# Tuning a minibinder against a bacterial response regulator

The target is a bacterial response regulator, or possibly one domain of it, and the binder is a helical miniprotein of 64 residues.

Target sequence: MPQTASKNARAVQRQTARPRIVSVEDDEDVQEVLRTWLSRDYDLVVLPHGEDLIDEVQLLQPDLVMLDIGLPGPDGLLLCQRLRRLSRLATVPILIFSGRQDDEAFLSSVQAGASSFLLKPVTKEELLGRLSELLER

Starting binder: SSDIARRLLQRFVEFFFAYYVSRLRRAAEQSGDAGAVAEELAKISPESVARSYRKLLERVRESQ

Modelled complex:
């Protein structure tokens, strides 16, 4: 007997797969903290440097990108600008996660198209809360 | 066009809020007293916000 479930498939049923976060983070201690705090709730991919970011995000299609703007190598702000030029990632949330709290870092982050800023160090609850807000359900 | 300016203002406002909330939380955690939080809060005034936004507009103009 056919269901008249005009419930069609709207099911805004998301797959149960966890949202994917790509984080560019060169500090191994911070990498471990992120893996410990986030891997239960998120599919976390950590890139130890920014050289591969642009290629990786096109393959991985993350739901959020975390950048430290104090990275060696490609400037995290330049990486942010490049991400915004990719049409499929033009609106993806980009969280600047950094120890810098000067006016230049703030203005450059806004100019580069970042979505939010979180100052290191943080608690697990602060980070999870900000990620949840950016990923908005 | 005005859409670009409107989007820039929206982004500035959202980011400014997130940035300063993060700083206020840090000050509260490190100090535990009202003095440090008050110092961070005093850096948020209509004049300082306007100055920040004008600097942003100038940077955007220079990058075009």
């Amino acid at each position: 007997m056919p269901q008249t479930a005009s419930k069609n498939a709207r099911a805004v049923q998301r797959q149960t797969a966890r949202p994917r976060i790509v984080s560019v983070e060169d500090d191994e201690d911070v990498q471990e903290v992120l893996r410990t705090w986030l891997s239960r709730d998120y599919d976390l991919v950590v890139l130890p440097h920014g050289e591969d970011l642009i290629d990786e995000v096109q393959l991985l299609q993350p739901d959020l990108v975390m950048l430290d703007i104090g990275l060696p190598g490609p400037d995290g702000l330049l990486l942010c600008q490049r991400l915004r030029r990719l049409s499929r990632l033009a609106t993806v949330p980009i969280l600047i996660f950094s120890g810098r709290q000067d006016d230049e870092a703030f203005l450059s982050s806004v100019q580069a198209g970042a979505s939010s800023f979180l100052l290191k160090p943080v608690t697990k609850e602060e980070l999870l809360g900000r990620l949840s807000e950016l990923l908005e359900r | 066009s005005s859409d670009i300016a409107r989007r820039l203002l929206q982004r500035f406002v959202e980011f400014f809020f997130a940035y300063y909330v993060s700083r206020l939380r840090r000050a509260a955690e490190q100090s535990g007293d009202a003095g440090a939080v008050a110092e961070e809060l005093a850096k948020i005034s209509p004049e300082s916000v306007a100055r920040s936004y004008r600097k942003l507009l100038e940077r955007v103009r220079e990058s075009q």

The site on the target includes a helix bearing Glu104, Phe106, Leu107 and Val110, a strand running from Ser116 to Leu119, adjoining loops, and Glu126 on another helix. Any residue numbered above 64 belongs to the target, and every substitution is in the binder.

All structures and effects on binding here are computational predictions, with nothing measured. Each round is compared with the parent, the best design so far. The first parent is the starting binder, which the prediction cannot place reliably on the target.

## Round 1: Arg26Lys

Q: What happens when one positive side chain replaces another in the binder's first helix?

A: Predicted binding is weaker. Neither version settles into a dependable position, so there are no contacts to explain the difference. The parent stays.

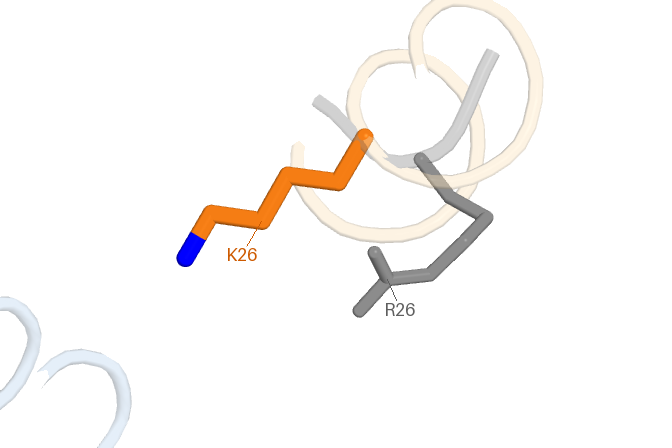
Arg26Lys, with the old side chain in gray and the new in orange; target residues are blue in these close-ups, though none is near enough to be drawn here. Dashes in these pictures mark polar contacts in a single prediction; the discussion ignores those that don't recur across predictions.

## Round 2: Arg59Gly

Q: How does the binder fare without a side chain at position 59, in its third helix?

A: The result is a predicted loss, and Arg59 is kept. Glycine removes a charge and tends to loosen helices, but with both placements uncertain, the cause is unknown.

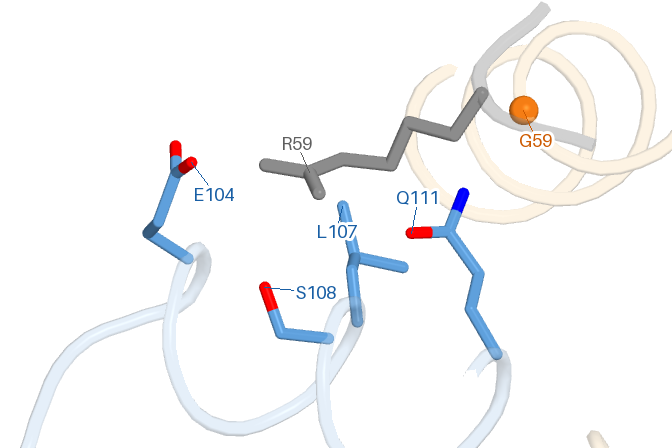
Arg59Gly, shown with target residues Glu104, Leu107, Ser108 and Gln111.

## Round 3: Arg59Leu + Val60Glu

Q: What about leucine at 59, with an acid next door?

A: Predicted affinity decreases. The pair makes the third helix more negative, but no credible binding mode emerges to show whether that matters. Both substitutions are dropped.

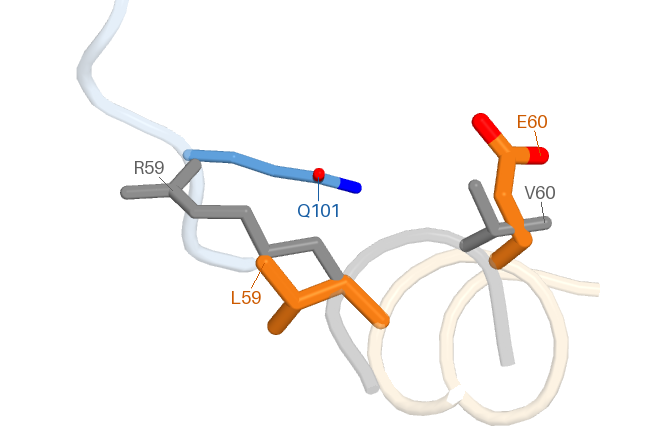
Arg59Leu + Val60Glu near target Gln101, with the old binder overlaid on the new pose.

## Round 4: Ser22Phe

Q: What does an aromatic ring do in place of a small polar residue on the first helix?

A: It is predicted to be damaging. Phenylalanine offers more nonpolar surface, yet the binder still finds no clear place to sit. Ser22 stays.

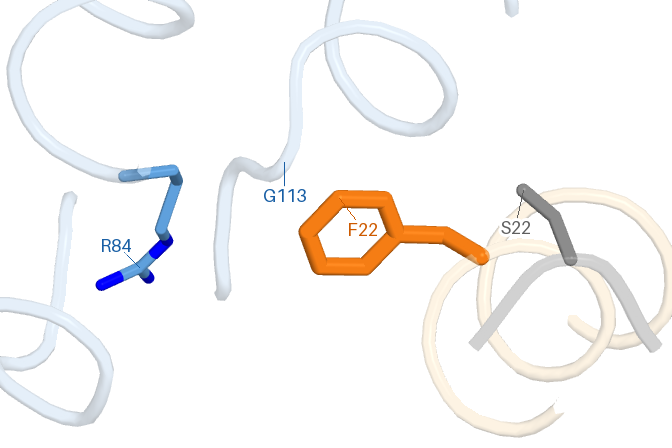
Ser22Phe with target Arg84 and Gly113, the old binder overlaid on the new pose.

## Round 5: Arg26Tyr + Arg59His

Q: How do ring-bearing side chains compare with these two arginines?

A: Together they give weaker predicted binding and are discarded. The docking remains too uncertain to trace the loss to either position.

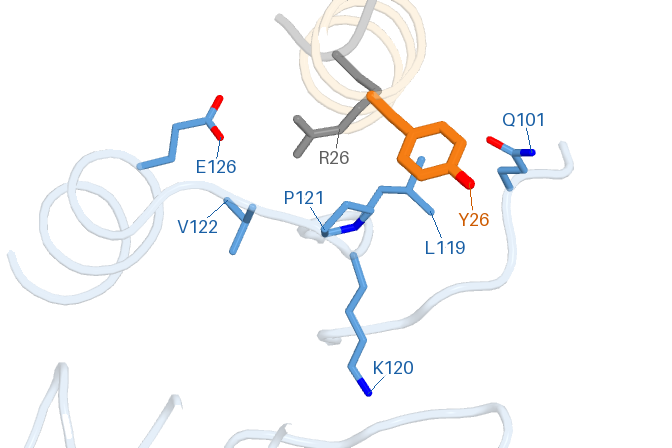
Arg26Tyr, shown with target Gln101, Leu119, Pro121 and Glu126.

## Round 6: Ser22Trp

Q: What does the largest side chain do at position 22?

A: Tryptophan is predicted to destabilize the complex, so serine remains. Both aromatics tried here fare worse, which may mean bulk is unwelcome, though no reliable structure confirms it.

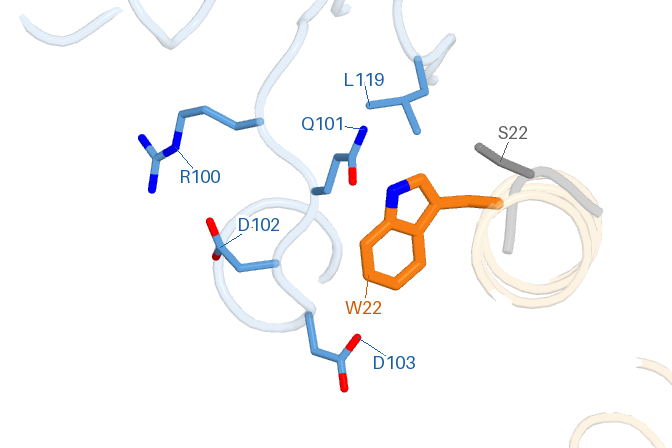
Ser22Trp with target Arg100 to Asp103 and Leu119, the old binder overlaid on the new pose.

## Round 7: Ser52Thr + Arg59Thr

Q: What follows from placing two threonines in the third helix?

A: A predicted loss follows, and the parent is unchanged. Threonine branches close to the backbone and suits helices less well than arginine, but the binder's position is again unresolved, leaving that a guess.

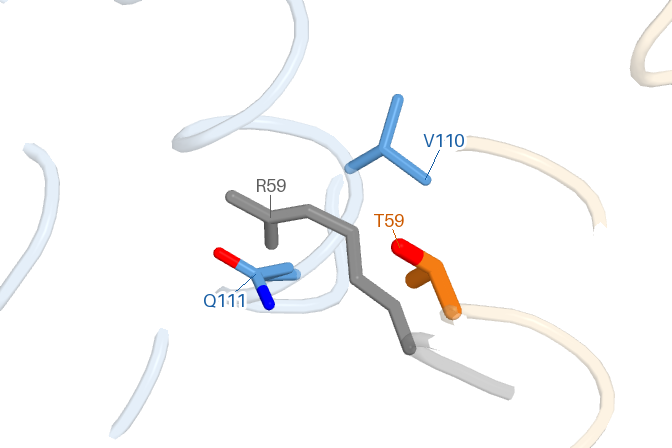
Arg59Thr beside target Val110 and Gln111, with the old binder overlaid on the new pose.

## Round 8: Phe12Met + Arg26Tyr

Q: What if the first helix gives up a ring at 12 and gains one at 26?

A: Predicted affinity decreases, and neither substitution is retained. With no trustworthy interface before or after, their separate roles cannot be read.

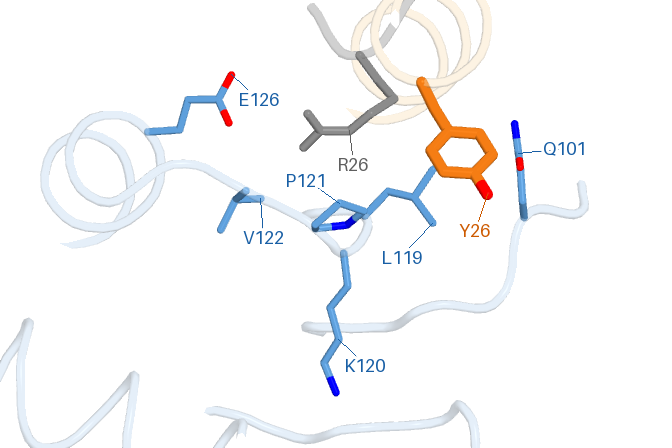
Arg26Tyr, drawn with target Gln101, Leu119 to Val122, and Glu126.

## Round 9: Tyr19Phe + Arg26Val

Q: What comes of removing a hydroxyl at 19 and a charge at 26?

A: Predicted binding is stronger, and this variant becomes the parent. For the first time, the binder has a well-defined position. Its Phe19 lies against the target's Gln101, Phe106 and Phe117, while Val26 meets Leu119.

Both new side chains are nonpolar and land on largely nonpolar surface, where burying a hydroxyl or a charge could be costly. That is a plausible explanation, but the substitutions arrive together, so neither can claim the gain alone.

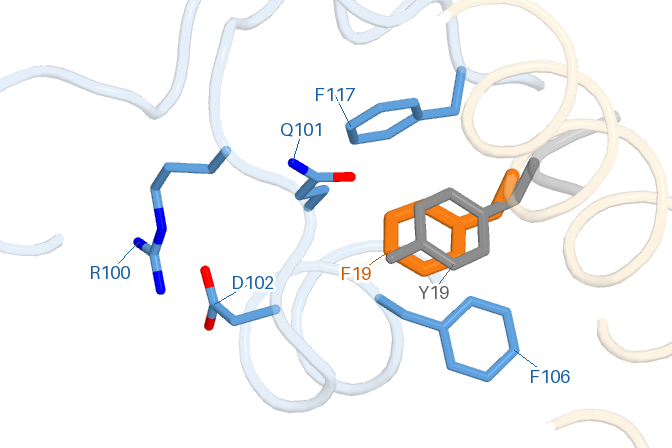
Tyr19Phe among target Arg100, Gln101, Asp102, Phe106 and Phe117.

## Round 10: Phe15Tyr + Arg59Lys

Q: How does the new parent respond to two conservative swaps?

A: Predicted binding is far weaker, and the pair is rejected. In the parent, Phe15 nestles among the target's Phe106, Ser109, Val110 and Ala114 through Phe117. Arg59 forms a salt bridge with Glu104, rests against Leu107 and hydrogen bonds with Ser108 and Gln111.

The variant loses its defined position. An added hydroxyl might crowd the space around residue 15, but this round cannot separate that from the change at 59.

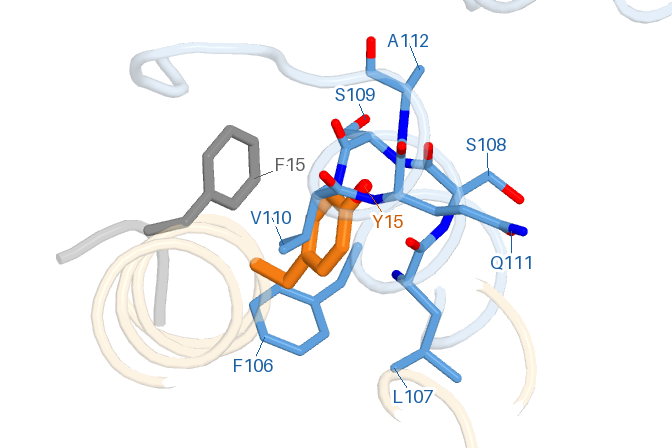
Phe15Tyr with target Phe106 to Ala112, the variant overlaid on the earlier design's pose.

## Round 11: Phe16Tyr + Leu56Gly

Q: What is the effect of a hydroxyl at 16 combined with glycine at 56?

A: The predicted loss is large, and the parent stands. Binder Phe16 ordinarily touches target Phe106, and Leu56 covers Val110 and Gln111; the variant no longer docks convincingly. Glycine removes a hydrophobic contact and may weaken the third helix, although either substitution could contribute.

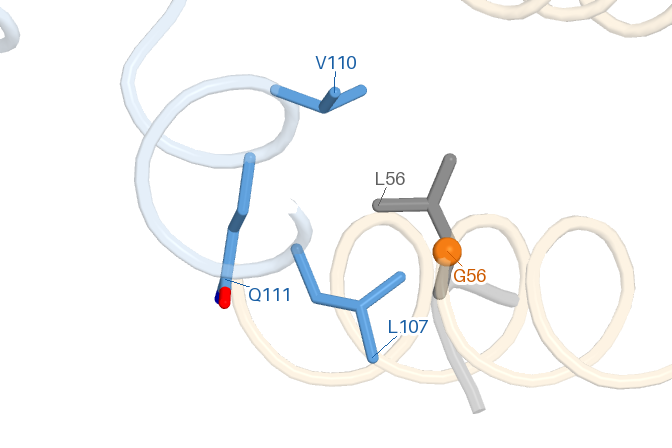
Leu56Gly, shown with target Leu107, Val110 and Gln111.

## Round 12: Arg59Leu

Q: On its own, what does a nonpolar residue do at 59?

A: Predicted affinity decreases, so arginine stays. The binder's placement becomes uncertain. Leucine could in principle still lean on the target's Leu107, but it cannot pair with Glu104 or make side-chain hydrogen bonds to Ser108 and Gln111, which suggests this spot needs more than nonpolar bulk.

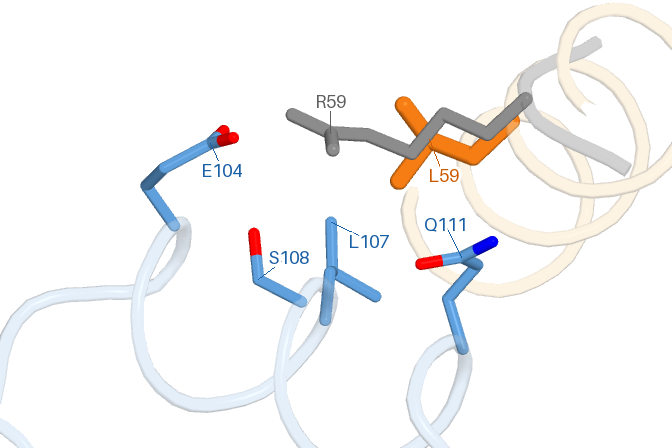
Arg59Leu, drawn with target Glu104, Leu107, Ser108 and Gln111.

## Round 13: Phe12Ala

Q: What happens when the ring at 12 is trimmed to a methyl group?

A: The change is predicted to be severely damaging and is not kept. Phe12 sits against the target's Phe106, and with alanine the binder has no reliable placement. The ring probably helps bury Phe106, and it may also brace the binder's own fold.

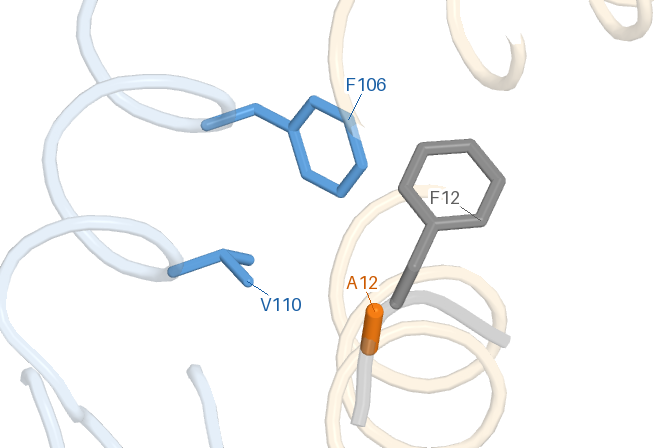
Phe12Ala beside target Phe106 and Val110.

## Round 14: Phe15Met

Q: How does a flexible, sulfur-containing chain compare with the ring at 15?

A: It brings a large predicted gain, and Met15 joins the parent. Methionine touches the same target residues as phenylalanine: Phe106, Ser109, Val110, Ala114, Ser115, Ser116 and Phe117. Farther along the helix, binder Arg23 picks up a contact with Leu119.

With the neighbors at 15 unchanged, fit is the likely explanation. A slimmer, bendable side chain may follow the hollow between the target's helix and strand better than a rigid ring.

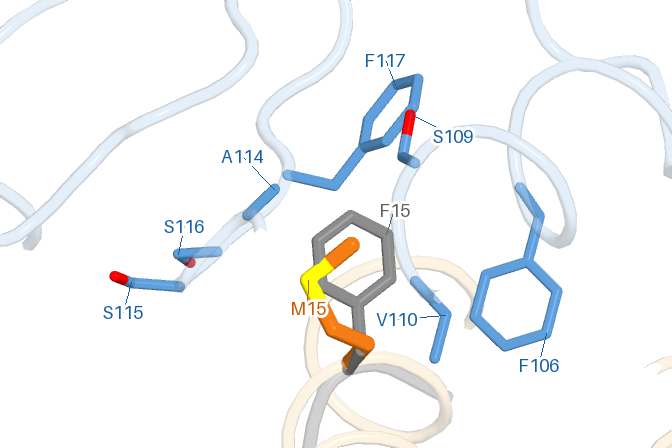
Phe15Met among target Phe106, Ser109, Val110 and Ala114 to Phe117.

## Round 15: Phe19Ile + Lys55Ile

Q: What do isoleucines do at one interface position on each of the first and third helices?

A: Predicted affinity falls sharply, and both are discarded. Ile19 still reaches the target's Phe106 and Phe117 but lacks the Gln101 contact that Phe19 makes. Ile55 touches Leu107, just as lysine does.

Meanwhile, binder Arg59 loses its hydrogen bond to Ser108 and its backbone hydrogen bond with Gln111. The binder may be sitting a little differently, though which isoleucine would cause that is unclear.

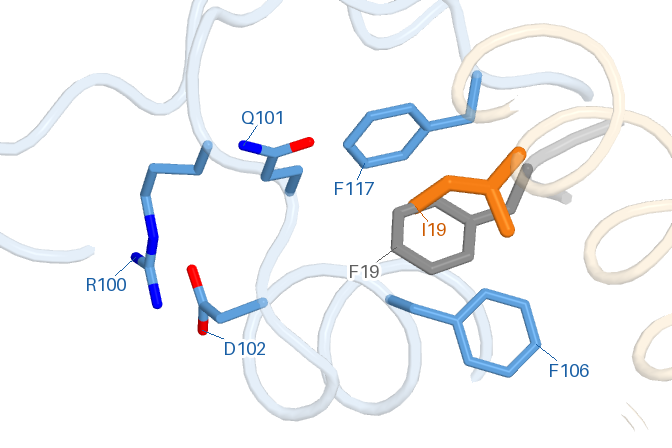
Phe19Ile, shown with target Arg100, Gln101, Asp102, Phe106 and Phe117.

## Round 16: Tyr20Trp + Arg25Asn

Q: What results from a larger ring at 20 and a shorter, neutral residue at 25?

A: The pair is predicted to be advantageous and is carried forward. Tyr20 only grazes the target's Asp103, and Trp20 has no consistent contact with the target. Arg25 forms a salt bridge with Glu126, touches Val122 and hydrogen bonds to the backbone of Leu119 and Pro121. Asn25 keeps only Glu126, which it touches and hydrogen bonds to.

The interface gives up interactions, so contacts do not explain the gain, and neither substitution is tested alone.

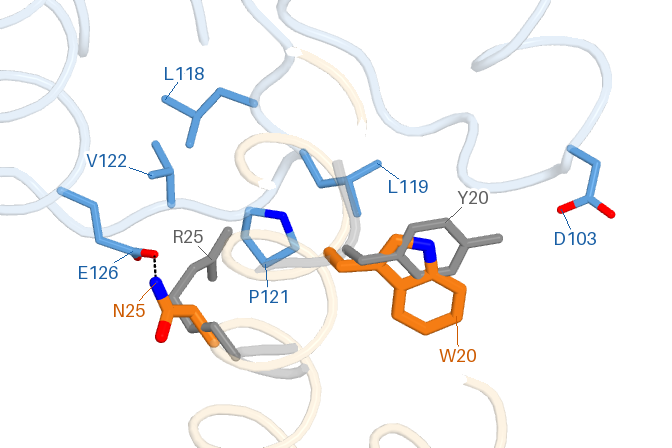
Tyr20Trp + Arg25Asn with target Asp103, Leu118, Leu119, Pro121, Val122 and Glu126.

## Round 17: Arg59Lys

Q: How does lysine at 59 behave as a single substitution?

A: It is predicted to be tolerated, with no clear advantage, so the parent keeps arginine. Lysine preserves the salt bridge to the target's Glu104, the Leu107 contact and the backbone hydrogen bond with Gln111, while the side-chain hydrogen bonds to Ser108 and Gln111 disappear.

Set beside the leucine result, this suggests that a long, positive side chain is what counts. It also casts suspicion on Phe15Tyr in round 10, although the parent has since changed.

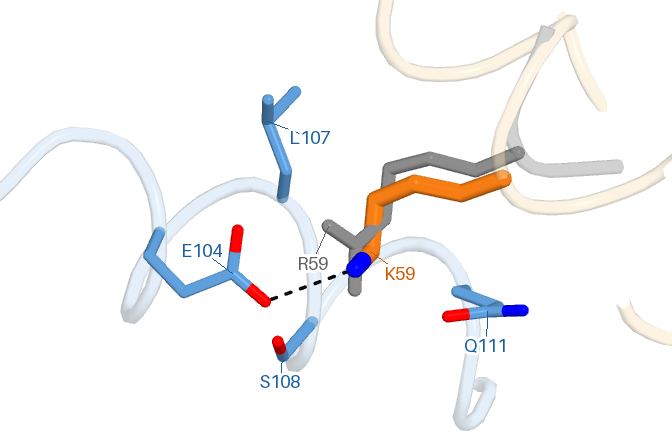
Arg59Lys beside target Glu104, Leu107, Ser108 and Gln111.

## Round 18: Phe16Tyr

Q: What does the hydroxyl at 16 do by itself?

A: Predicted binding is about the same, and the parent stays. Tyrosine touches the target's Phe106 as phenylalanine does, apparently with room for the hydroxyl. That makes Leu56Gly the likelier source of the loss in round 11, albeit on an earlier parent.

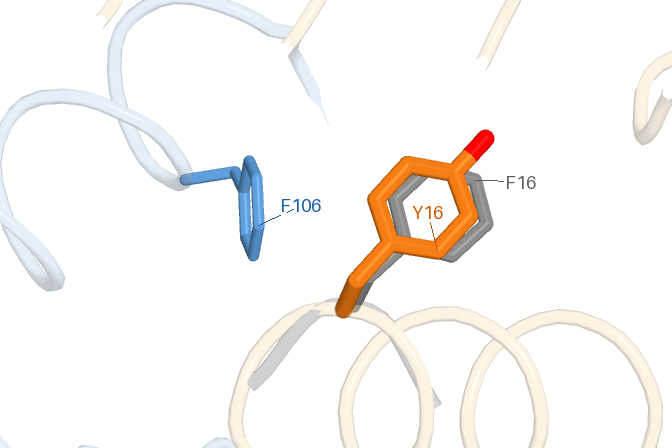
Phe16Tyr next to target Phe106.

## Round 19: Phe16Ala

Q: And what if position 16 has no ring at all?

A: Predicted affinity is essentially unchanged, so Phe16 remains. Even alanine reaches the target's Phe106. Binder positions 12 and 16 thus share a partner but respond very differently to alanine, a reminder that a contact does not reveal how much a side chain contributes.

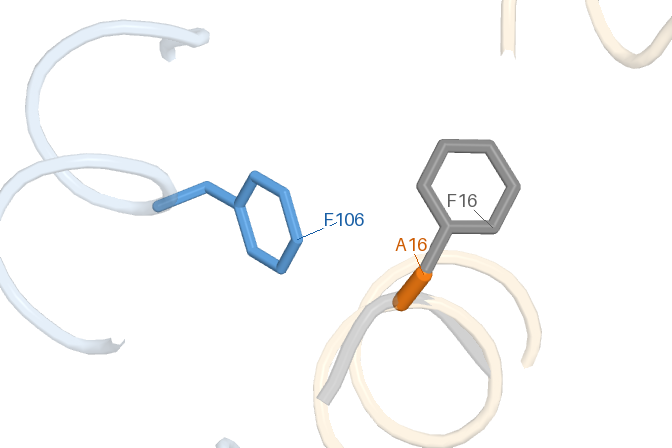
Phe16Ala next to target Phe106.

## The resulting design

The best design is the one from round 16, carrying Phe15Met + Tyr19Phe + Tyr20Trp + Arg25Asn + Arg26Val. Its predicted binding is far stronger than the starting binder's, and its interface is modelled with confidence.

Final binder: SSDIARRLLQRFVEMFFAFWVSRLNVAAEQSGDAGAVAEELAKISPESVARSYRKLLERVRESQ

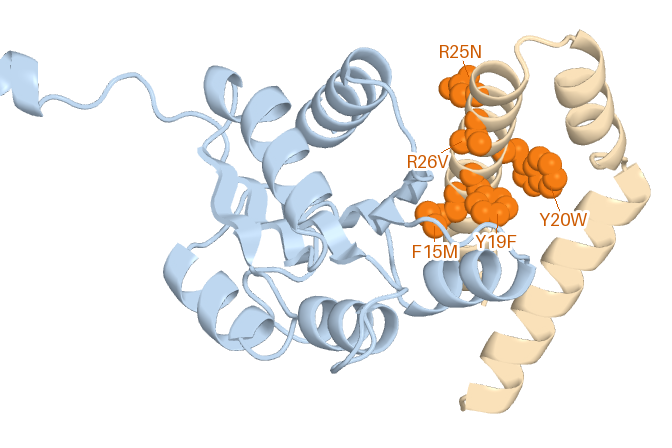
The whole final complex, with the target in pale blue, the binder in pale orange and side chains that differ from the start as orange spheres.

## What this target wants

The predictions favor a nonpolar stripe along the binder's first helix, covering the target's Phe106, Val110, Phe117 and Leu119. That means a large side chain such as phenylalanine at 12 and flexible methionine at 15, with Phe19 and Val26 supported as a pair. Position 16 is permissive.

Polar residues border this stripe. Binder Arg11, Ser22 and Arg23 hydrogen bond to the target backbone at Val110, Leu119 and Gln101, respectively. Asn25 reaches Glu126, where a salt bridge appears unnecessary, at least alongside Trp20.

On the third helix, the predictions favor arginine or lysine at 59, facing the target's Glu104, and probably a hydrophobic residue such as leucine at 56, against Val110 and Gln111.

They argue against alanine at 12 and against removing the positive charge at 59. Tyrosine at 15, glycine at 56 and isoleucines at 19 and 55 are also suspect, though each was tried only in combination. Large aromatics at 22 fare poorly too, but that evidence comes from before the binder had a defined position.